# A nanobody against the mercuric transport protein periplasmic component

How does a binder hold a patch where an aromatic ring, a cysteine and an acid sit side by side, next to a helix that is partly greasy and partly charged? That was the problem posed by the mercuric transport protein periplasmic component from Betaproteobacteria.

The target sequence: MRNILMIAATNLWVSVALAGAPQTVTLDVKNMYCDLCPVTVRKSLEHVPGVAEAKVDFAQKTATVKFDPDRATAAVLVKATTDAGFPSAVHK

The starting nanobody: QVQLQESGGGLVQAGGSLRLSCAASGIVSRKSARAWYRQTPGKQRERIAIINANGKTYYVDSVKGRFTISRDDAKNTMYLQMNSLIPEDTAVYYCNLLQAEDSDVYNFWGRGTQVTVSS

Backbone model:
Amino acid sequence: MRNILMIAATNLWVSVALAGAPQTVTLDVKNMYCDLCPVTVRKSLEHVPGVAEAKVDFAQKTATVKFDPDRATAAVLVKATTDAGFPSAVHK
Amino acid sequence: QVQLQESGGGLVQAGGSLRLSCAASGIVSRKSARAWYRQTPGKQRERIAIINANGKTYYVDSVKGRFTISRDDAKNTMYLQMNSLIPEDTAVYYCNLLQAEDSDVYNFWGRGTQVTVSS
């Protein structure tokens, strides 16, 4: 009795996930005590590759950042504002 | 393009005073915001004083009443008068200048000057 070896070609559909859906993070930002501070913070975030949008609320001392999670992380965003002179942390 | 150079750092006894200077080269707007930061090893750089274009100042609590920021626009120079110094004031001090141009902002940093306060 000879076994016929059938190699079943499995059609493995690799689901290509869309490039990561944009994520939004809010940062609590220190040192925003000047007229040019909000724009400086915004520009520091906008220079990060993968950031689509950064909005700074001067009254609340926050920055809201929309970004591609495959290209940027919250830690990189925190470092960007910190290096510009505005230490930040992810809002809880 | 603006370049910043700090001077006036050094070694001082506790209770003593120092005056730091920061000279700016290039074109500096009167609408610039100017600040002093300091950094100790292993810590983030801390803004300790800022003076806005309108002359309004802000200080962190640890230096308030002891340190005074000022500016001389005619000389393109800013100052930090540091009185009643304590060993905890030991740090590298950086001057900082924010300047708007058109729709952009430029963030300039000095190279830093060491201040050491001995007990």
């Amino acid at each position: 009795m000879r076994n016929i070896l059938m190699i079943a070609a499995t059609n493995l559909w690799v689901s290509v996930a869309l490039a990561g859906a944009p994520q939004t993070v809010t940062l609590d930002v220190k040192n925003m005590y000047c007229d040019l501070c909000p724009v400086t913070v915004r520009k520091s975030l906008e220079h990060v590759p993968g950031v689509a949008e950064a909005k700074v609320d001067f009254a609340q001392k926050t920055a809201t950042v929309k970004f591609d999670p495959d290209r940027a992380t919250a830690a990189v965003l925190v470092k960007a504002t910190t290096d510009a002179g505005f230490p930040s942390a992810v809002h809880k | 393009q603006v370049q910043l150079q700090e001077s006036g750092g050094g070694l001082v006894q506790a209770g003593g005073s120092l005056r730091l200077s920061c000279a700016a080269s290039g074109i500096v707007s009167r609408k610039s915001a100017r600040a002093w930061y300091r950094q100790t090893p292993g810590k983030q750089r801390e803004r300790i004083a800022i003076i806005n274009a309108n002359g309004k100042t802000y200080y962190v609590d640890s230096v308030k009443g002891r340190f005074t920021i000022s500016r001389d626009d005619a000389k393109n120079t800013m100052y930090l008068q540091m009185n009643s110094l304590i060993p905890e004031d030991t740090a590298v001090y950086y001057c900082n200048l924010l300047q708007a141009e058109d729709s952009d902002v430029y963030n300039f940093w000095g190279r830093g000057t060491q201040v050491t306060v001995s007990s």

All structures and outcomes here were computed, with a model judging each interface, and none was measured. Residues are numbered sequentially along each chain, without an antibody numbering scheme.

At the start, the binder's CDR2 met the target's Tyr33 and Cys34 loop, CDR3 lay against the helix bearing Leu36, Val39, Thr40 and Lys43, and the framework reached Asn31 and Gly85. Every swap was made in the binder, on the best design so far, which I'll call the working design.

## The Tyr33 loop and the start of the helix

Trial 1, Asn52Val + Tyr58Ile + Asn107Leu, was predicted to diminish binding sharply. The two asparagines had hydrogen-bonded to the target backbone at Tyr33 and Ala84, and Tyr58 had rested against the target's Tyr33. The model could not place the variant reliably, perhaps because hydrocarbon side chains cannot supply those bonds.

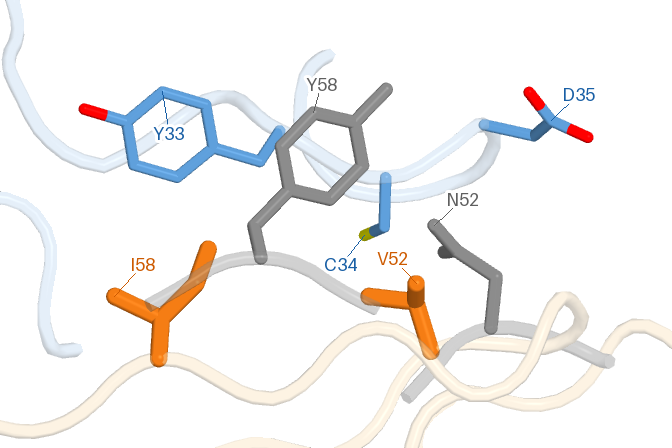
Asn52Val and Tyr58Ile by the target's Tyr33, Cys34 and Asp35, with old side chains gray, new ones orange and target residues blue. Dashes in these pictures mark polar contacts in a single prediction; some don't hold up in repeat predictions, and the text doesn't count them.

In trial 2, Ala33Gly + Tyr58His came out behind in the prediction. Histidine still met the target's Tyr33, as did Ile50 now, but glycine lost the alanine's contact with the target's Cys34. That missing methyl group may have mattered.

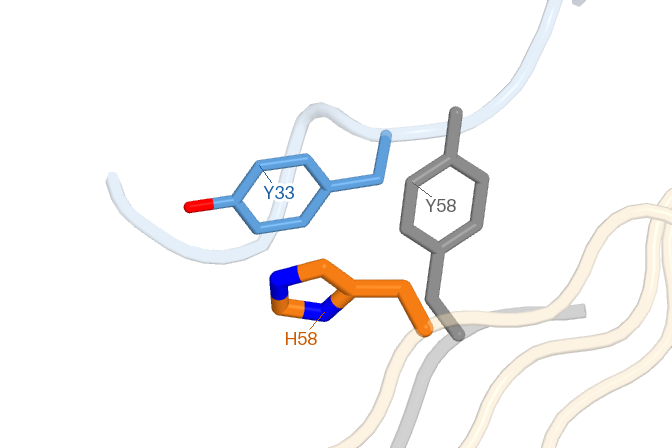
Tyr58His beside the target's Tyr33.

With Arg30Ser + Lys31His in trial 3, the modelled interaction got stronger. Lys31 had only grazed the target's Leu36, whereas histidine lay against it and hydrogen-bonded to Asp35, plausibly because its ring offers both a flat face and polar nitrogens. Position 30 had no stable contact either way, and Val105 let go of the target's Lys43. This became the working design.

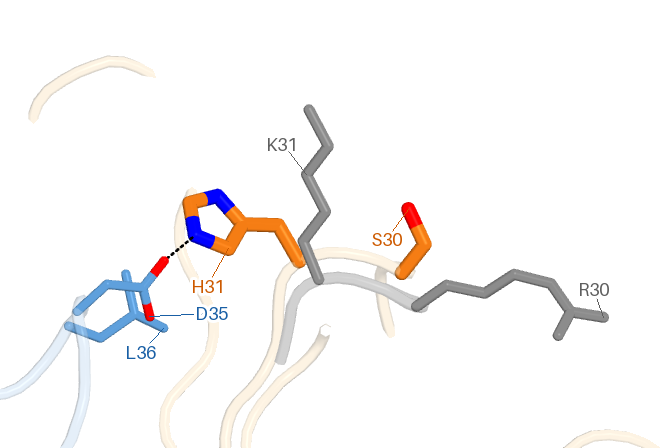
Lys31His and Arg30Ser, with the target's Asp35 and Leu36.

Trial 4, Ser32Arg + Leu98Phe, was computed to be highly unfavorable. Ser32 had brushed the target's Leu36, and Leu98 had nestled against Leu36 and Thr40. No dependable binding arrangement emerged, so crowding by the larger side chains is only a guess.

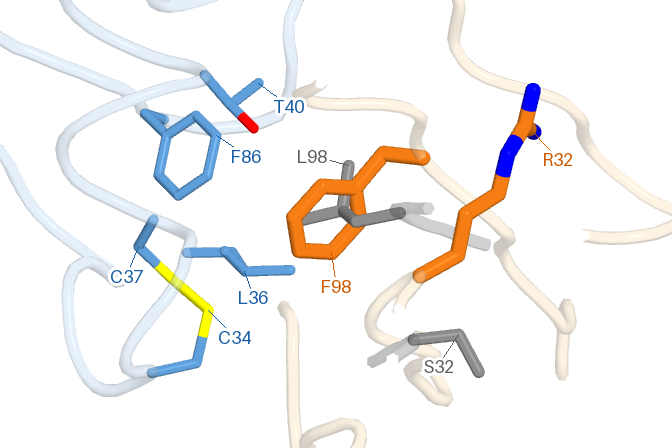
Leu98Phe and Ser32Arg near the target's Cys34, Leu36, Cys37, Thr40 and Phe86.

Tyr58Lys + Glu101Leu, in trial 5, was predicted to boost binding. Lysine kept the contact with the target's Tyr33, presumably through its long carbon chain, and Ile50 joined it, although Asn52 lost its backbone hydrogen bond. Position 101 made no lasting contact before or after, so the contacts do not fully explain the gain. Both swaps were carried forward.

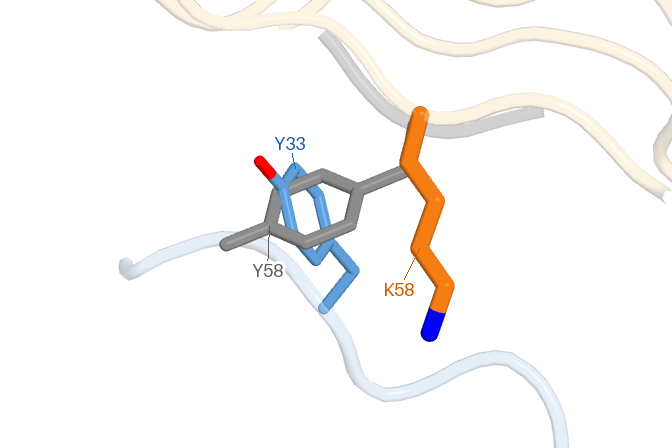
Tyr58Lys next to the target's Tyr33.

## Around Cys34, Asp35 and Leu36

Trial 6, His31Trp + Lys58Ile + Ala100Ile, was much less likely to bind, by the model. Tryptophan gave up the hydrogen bond to the target's Asp35 and hardly reached Leu36. Both isoleucines kept their predecessors' partners, but Ile50 left the target's Tyr33, Asn107 lost its packing against Thr40, and Val105 shifted along the helix. The added bulk may have disturbed the fit.

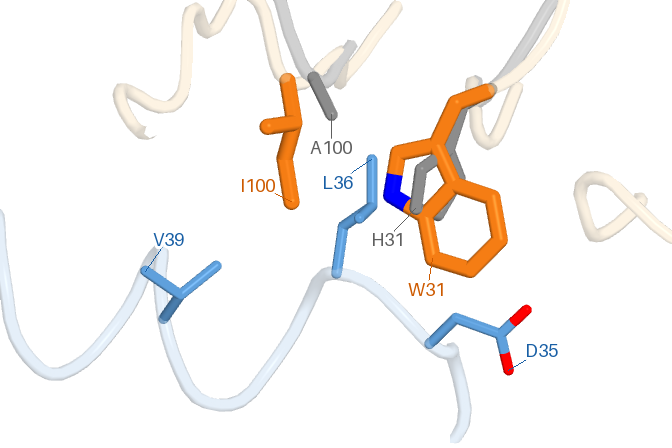
His31Trp and Ala100Ile, with the target's Asp35, Leu36 and Val39.

The prediction put trial 7, Asn52Glu + Leu98Glu, far behind. Asn52 had touched the target's Tyr33, and Leu98 its Leu36 and Thr40, but the variant found no trustworthy placement. Burying a carboxylate against leucine is costly, which offers one possible reason.

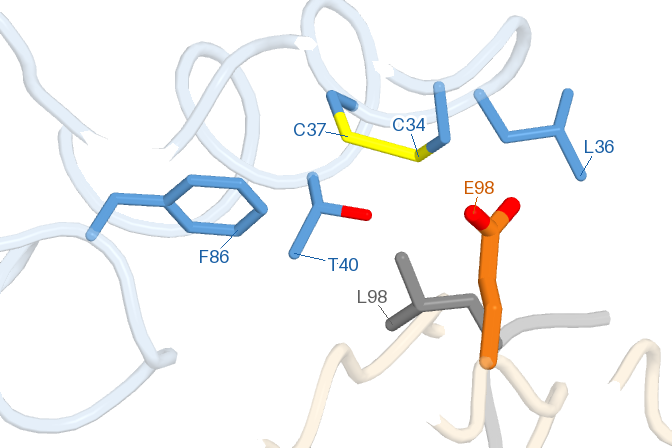
Leu98Glu among the target's Cys34, Leu36, Cys37, Thr40 and Phe86.

Trial 8, Ala33Val + Asn52Gln + Ala100Gly, was computed to be favorable. Valine kept the target's Cys34 and added Leu36. Glutamine, one carbon longer than asparagine, kept the target's Tyr33, added Cys34 and hydrogen-bonded to the Asp35 backbone. Glycine largely withdrew from the target's Leu36, and Val105 traded Leu36 for Thr40. Slightly longer reach at 33 and 52 may have filled space, though neither was tested alone. All three entered the working design.

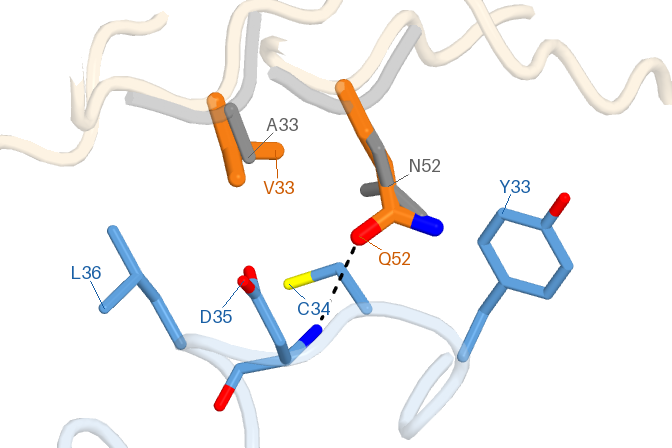
Asn52Gln and Ala33Val, with the target's Tyr33, Cys34, Asp35 and Leu36.

The modelled interaction got much weaker in trial 9, with Ile50Trp + Lys58Phe. Tryptophan kept the target's Tyr33 and hydrogen-bonded to its backbone, but lost Cys34. Phenylalanine only skimmed that tyrosine, Gln52 left it, and Arg45 lost a hydrogen bond to the target's Asp83 backbone. One new bond evidently did not pay for those losses.

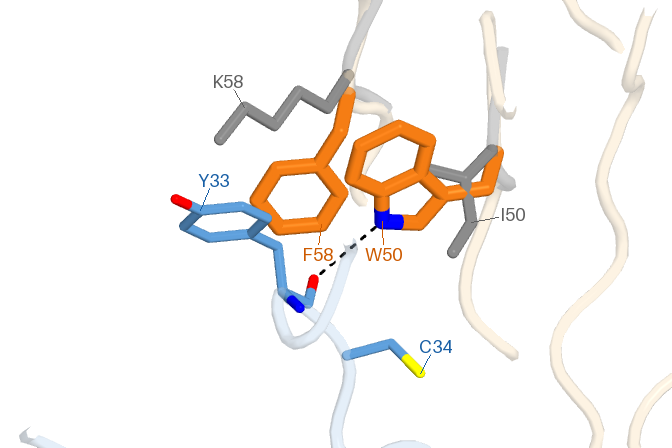
Ile50Trp and Lys58Phe by the target's Tyr33 and Cys34.

## The Ala84 backbone and the CDR2 edge

Trial 10, Lys58Val + Asn107Ser, came out far behind in the prediction. Lys58 had lain against the target's Tyr33, while Asn107 had bridged Thr40 and the Ala84 backbone. The model settled on no reliable complex, and both replacements may simply have been too short.

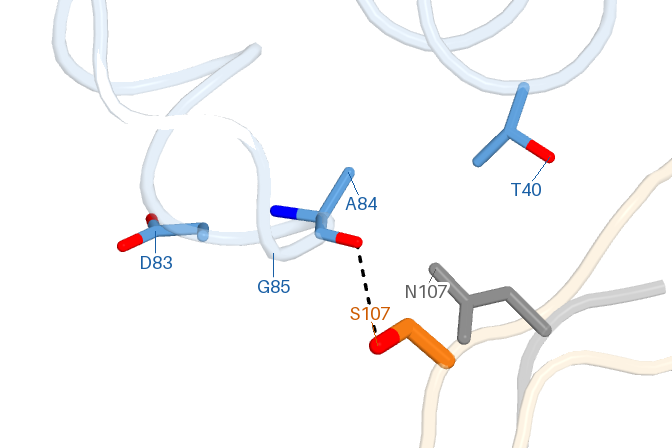
Asn107Ser near the target's Thr40, Asp83, Ala84 and Gly85.

Asn54Asp + Thr57Ile, in trial 11, was predicted to diminish binding. Position 54 had no regular partner in either form. Thr57's backbone hydrogen bond to the target's Tyr33 disappeared, Ile50 lost Tyr33 and Cys34, and Gln52 lost Tyr33. Isoleucine has the same backbone groups as threonine, so I suspect that CDR2 shifted.

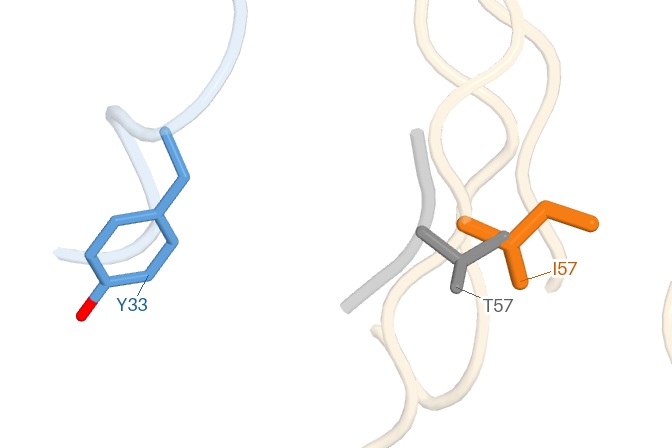
Thr57Ile beside the target's Tyr33.

Trial 12, Ile50Asn + Thr57His + Leu98Tyr, was far less likely to bind, by the model. The original residues had held the target's Tyr33, Cys34, Leu36 and Thr40. With both loop and helix contacts altered, the variant could not be positioned with confidence, and no single swap can be blamed.

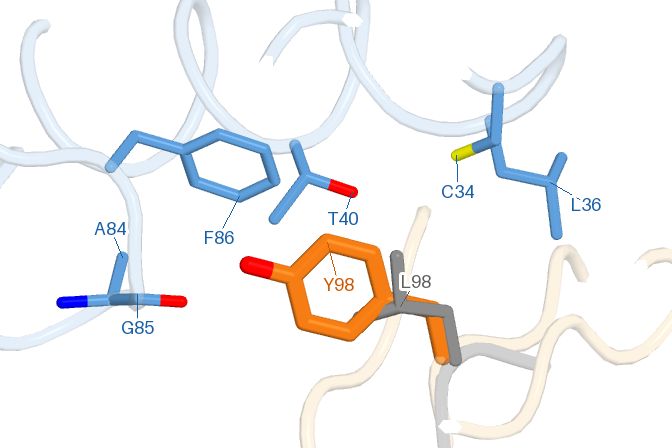
Leu98Tyr, laid onto the working design's pose, with the target's Cys34, Leu36, Thr40, Ala84, Gly85 and Phe86.

In trial 13, Gln52Glu + Thr57Ile + Gly100Ala was computed to be unfavorable. Alanine and Val105 regained the target's Leu36, but positions 50, 52 and 57 all lost hold of the target's loop, and Arg45 lost its bond to Asp83. Glutamate lacks glutamine's hydrogen-bond donor and might be repelled by the target's Asp35, although Thr57Ile had accompanied similar losses before.

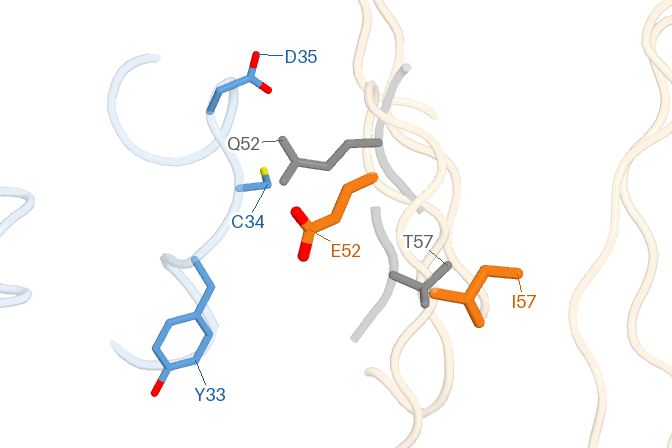
Gln52Glu and Thr57Ile near the target's Tyr33, Cys34 and Asp35.

## The loop and the helix face

With Ile50Tyr + Gln52Leu + Ser103Gly in trial 14, the modelled interaction weakened greatly. Tyrosine and leucine both met the target's Tyr33, but neither kept Cys34, and the bond to the Asp35 backbone vanished. Glycine lost serine's faint contact with the helix. The binder's Val33 and Arg47 gained the target's Tyr33 while Lys58 lost it, suggesting a rearranged and poorer fit.

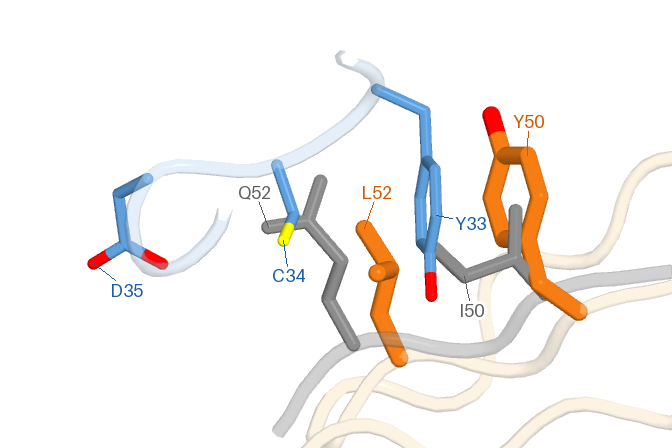
Gln52Leu and Ile50Tyr, with the target's Tyr33, Cys34 and Asp35.

Trial 15, Lys56Phe + Ser103Arg, was predicted to diminish binding severely. Position 56 stayed at the fringe of the target's Tyr33, while Ile50 and Gln52 both lost that residue. Serine had skirted the target's Val39, Arg42 and Lys43, and arginine grazed only Lys43. Like charges may have repelled, but such slight contacts explain little.

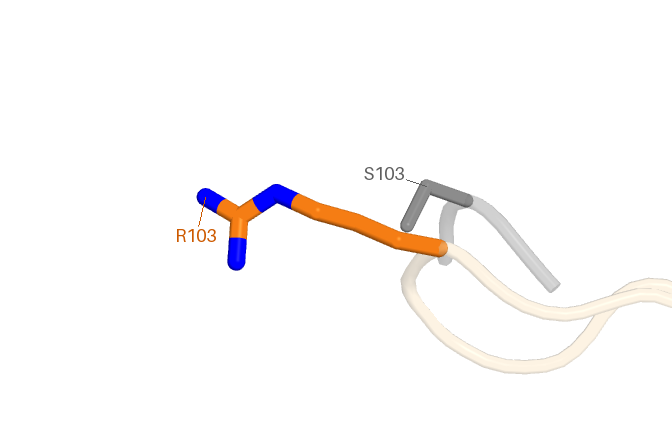
Ser103Arg, with no target residue close enough to be drawn.

Trial 16, Lys58Leu + Leu98Trp, was computed to be strongly unfavorable. It replaced side chains that had met the target's Tyr33, Leu36 and Thr40, and no credible complex resulted. Tryptophan was possibly too large for leucine's place against the helix.

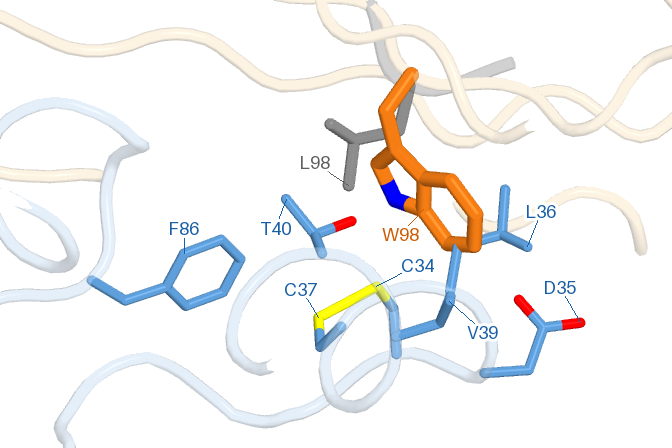
Leu98Trp, laid onto the working design's pose, with the target's Cys34, Asp35, Leu36, Cys37, Val39, Thr40 and Phe86.

## The whole interface

The best design was the one from trial 8, carrying Arg30Ser + Lys31His + Ala33Val + Asn52Gln + Tyr58Lys + Ala100Gly + Glu101Leu. It came out far ahead of the start in the prediction, with a confidently modelled interface.

Its sequence: QVQLQESGGGLVQAGGSLRLSCAASGIVSSHSVRAWYRQTPGKQRERIAIIQANGKTKYVDSVKGRFTISRDDAKNTMYLQMNSLIPEDTAVYYCNLLQGLDSDVYNFWGRGTQVTVSS

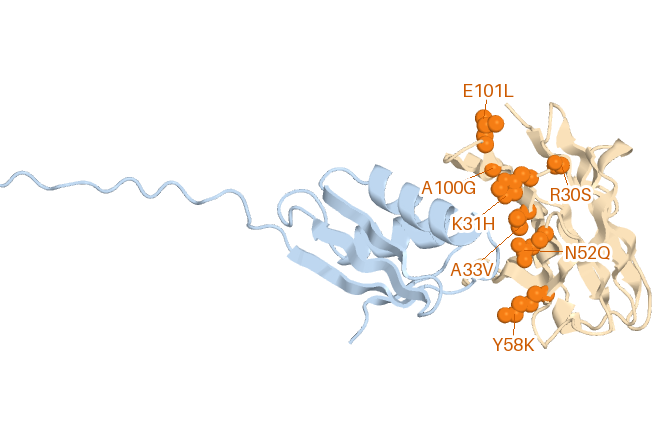
The whole final complex, with the target pale blue, the binder pale orange and side chains that differ from the start as orange spheres.

So what does this target want? The predictions favored medium-sized aliphatic side chains at binder positions 33, 50 and 98, covering the target's Tyr33, Cys34, Leu36 and Thr40. Around them they favored polar groups with the right reach: His31 to the target's Asp35, Gln52 to that residue's backbone and Asn107 to the Ala84 backbone. Thr57 and the long, flexible Lys58 completed the hold on the target's Tyr33. The binder's salt bridge from Asp104 to the target's Lys43, its Val105 against the helix, and its framework contacts through Tyr37, Arg45, Arg47 and Trp109 were present but never tested by a swap.

The predictions disfavored designs with aromatic or polar replacements at 50 or 98, an acid or a hydrocarbon at 52, purely hydrophobic side chains at 58, or replacements for Thr57 or Asn107. Because swaps always came in groups, these are patterns across designs and do not prove the effect of any one residue.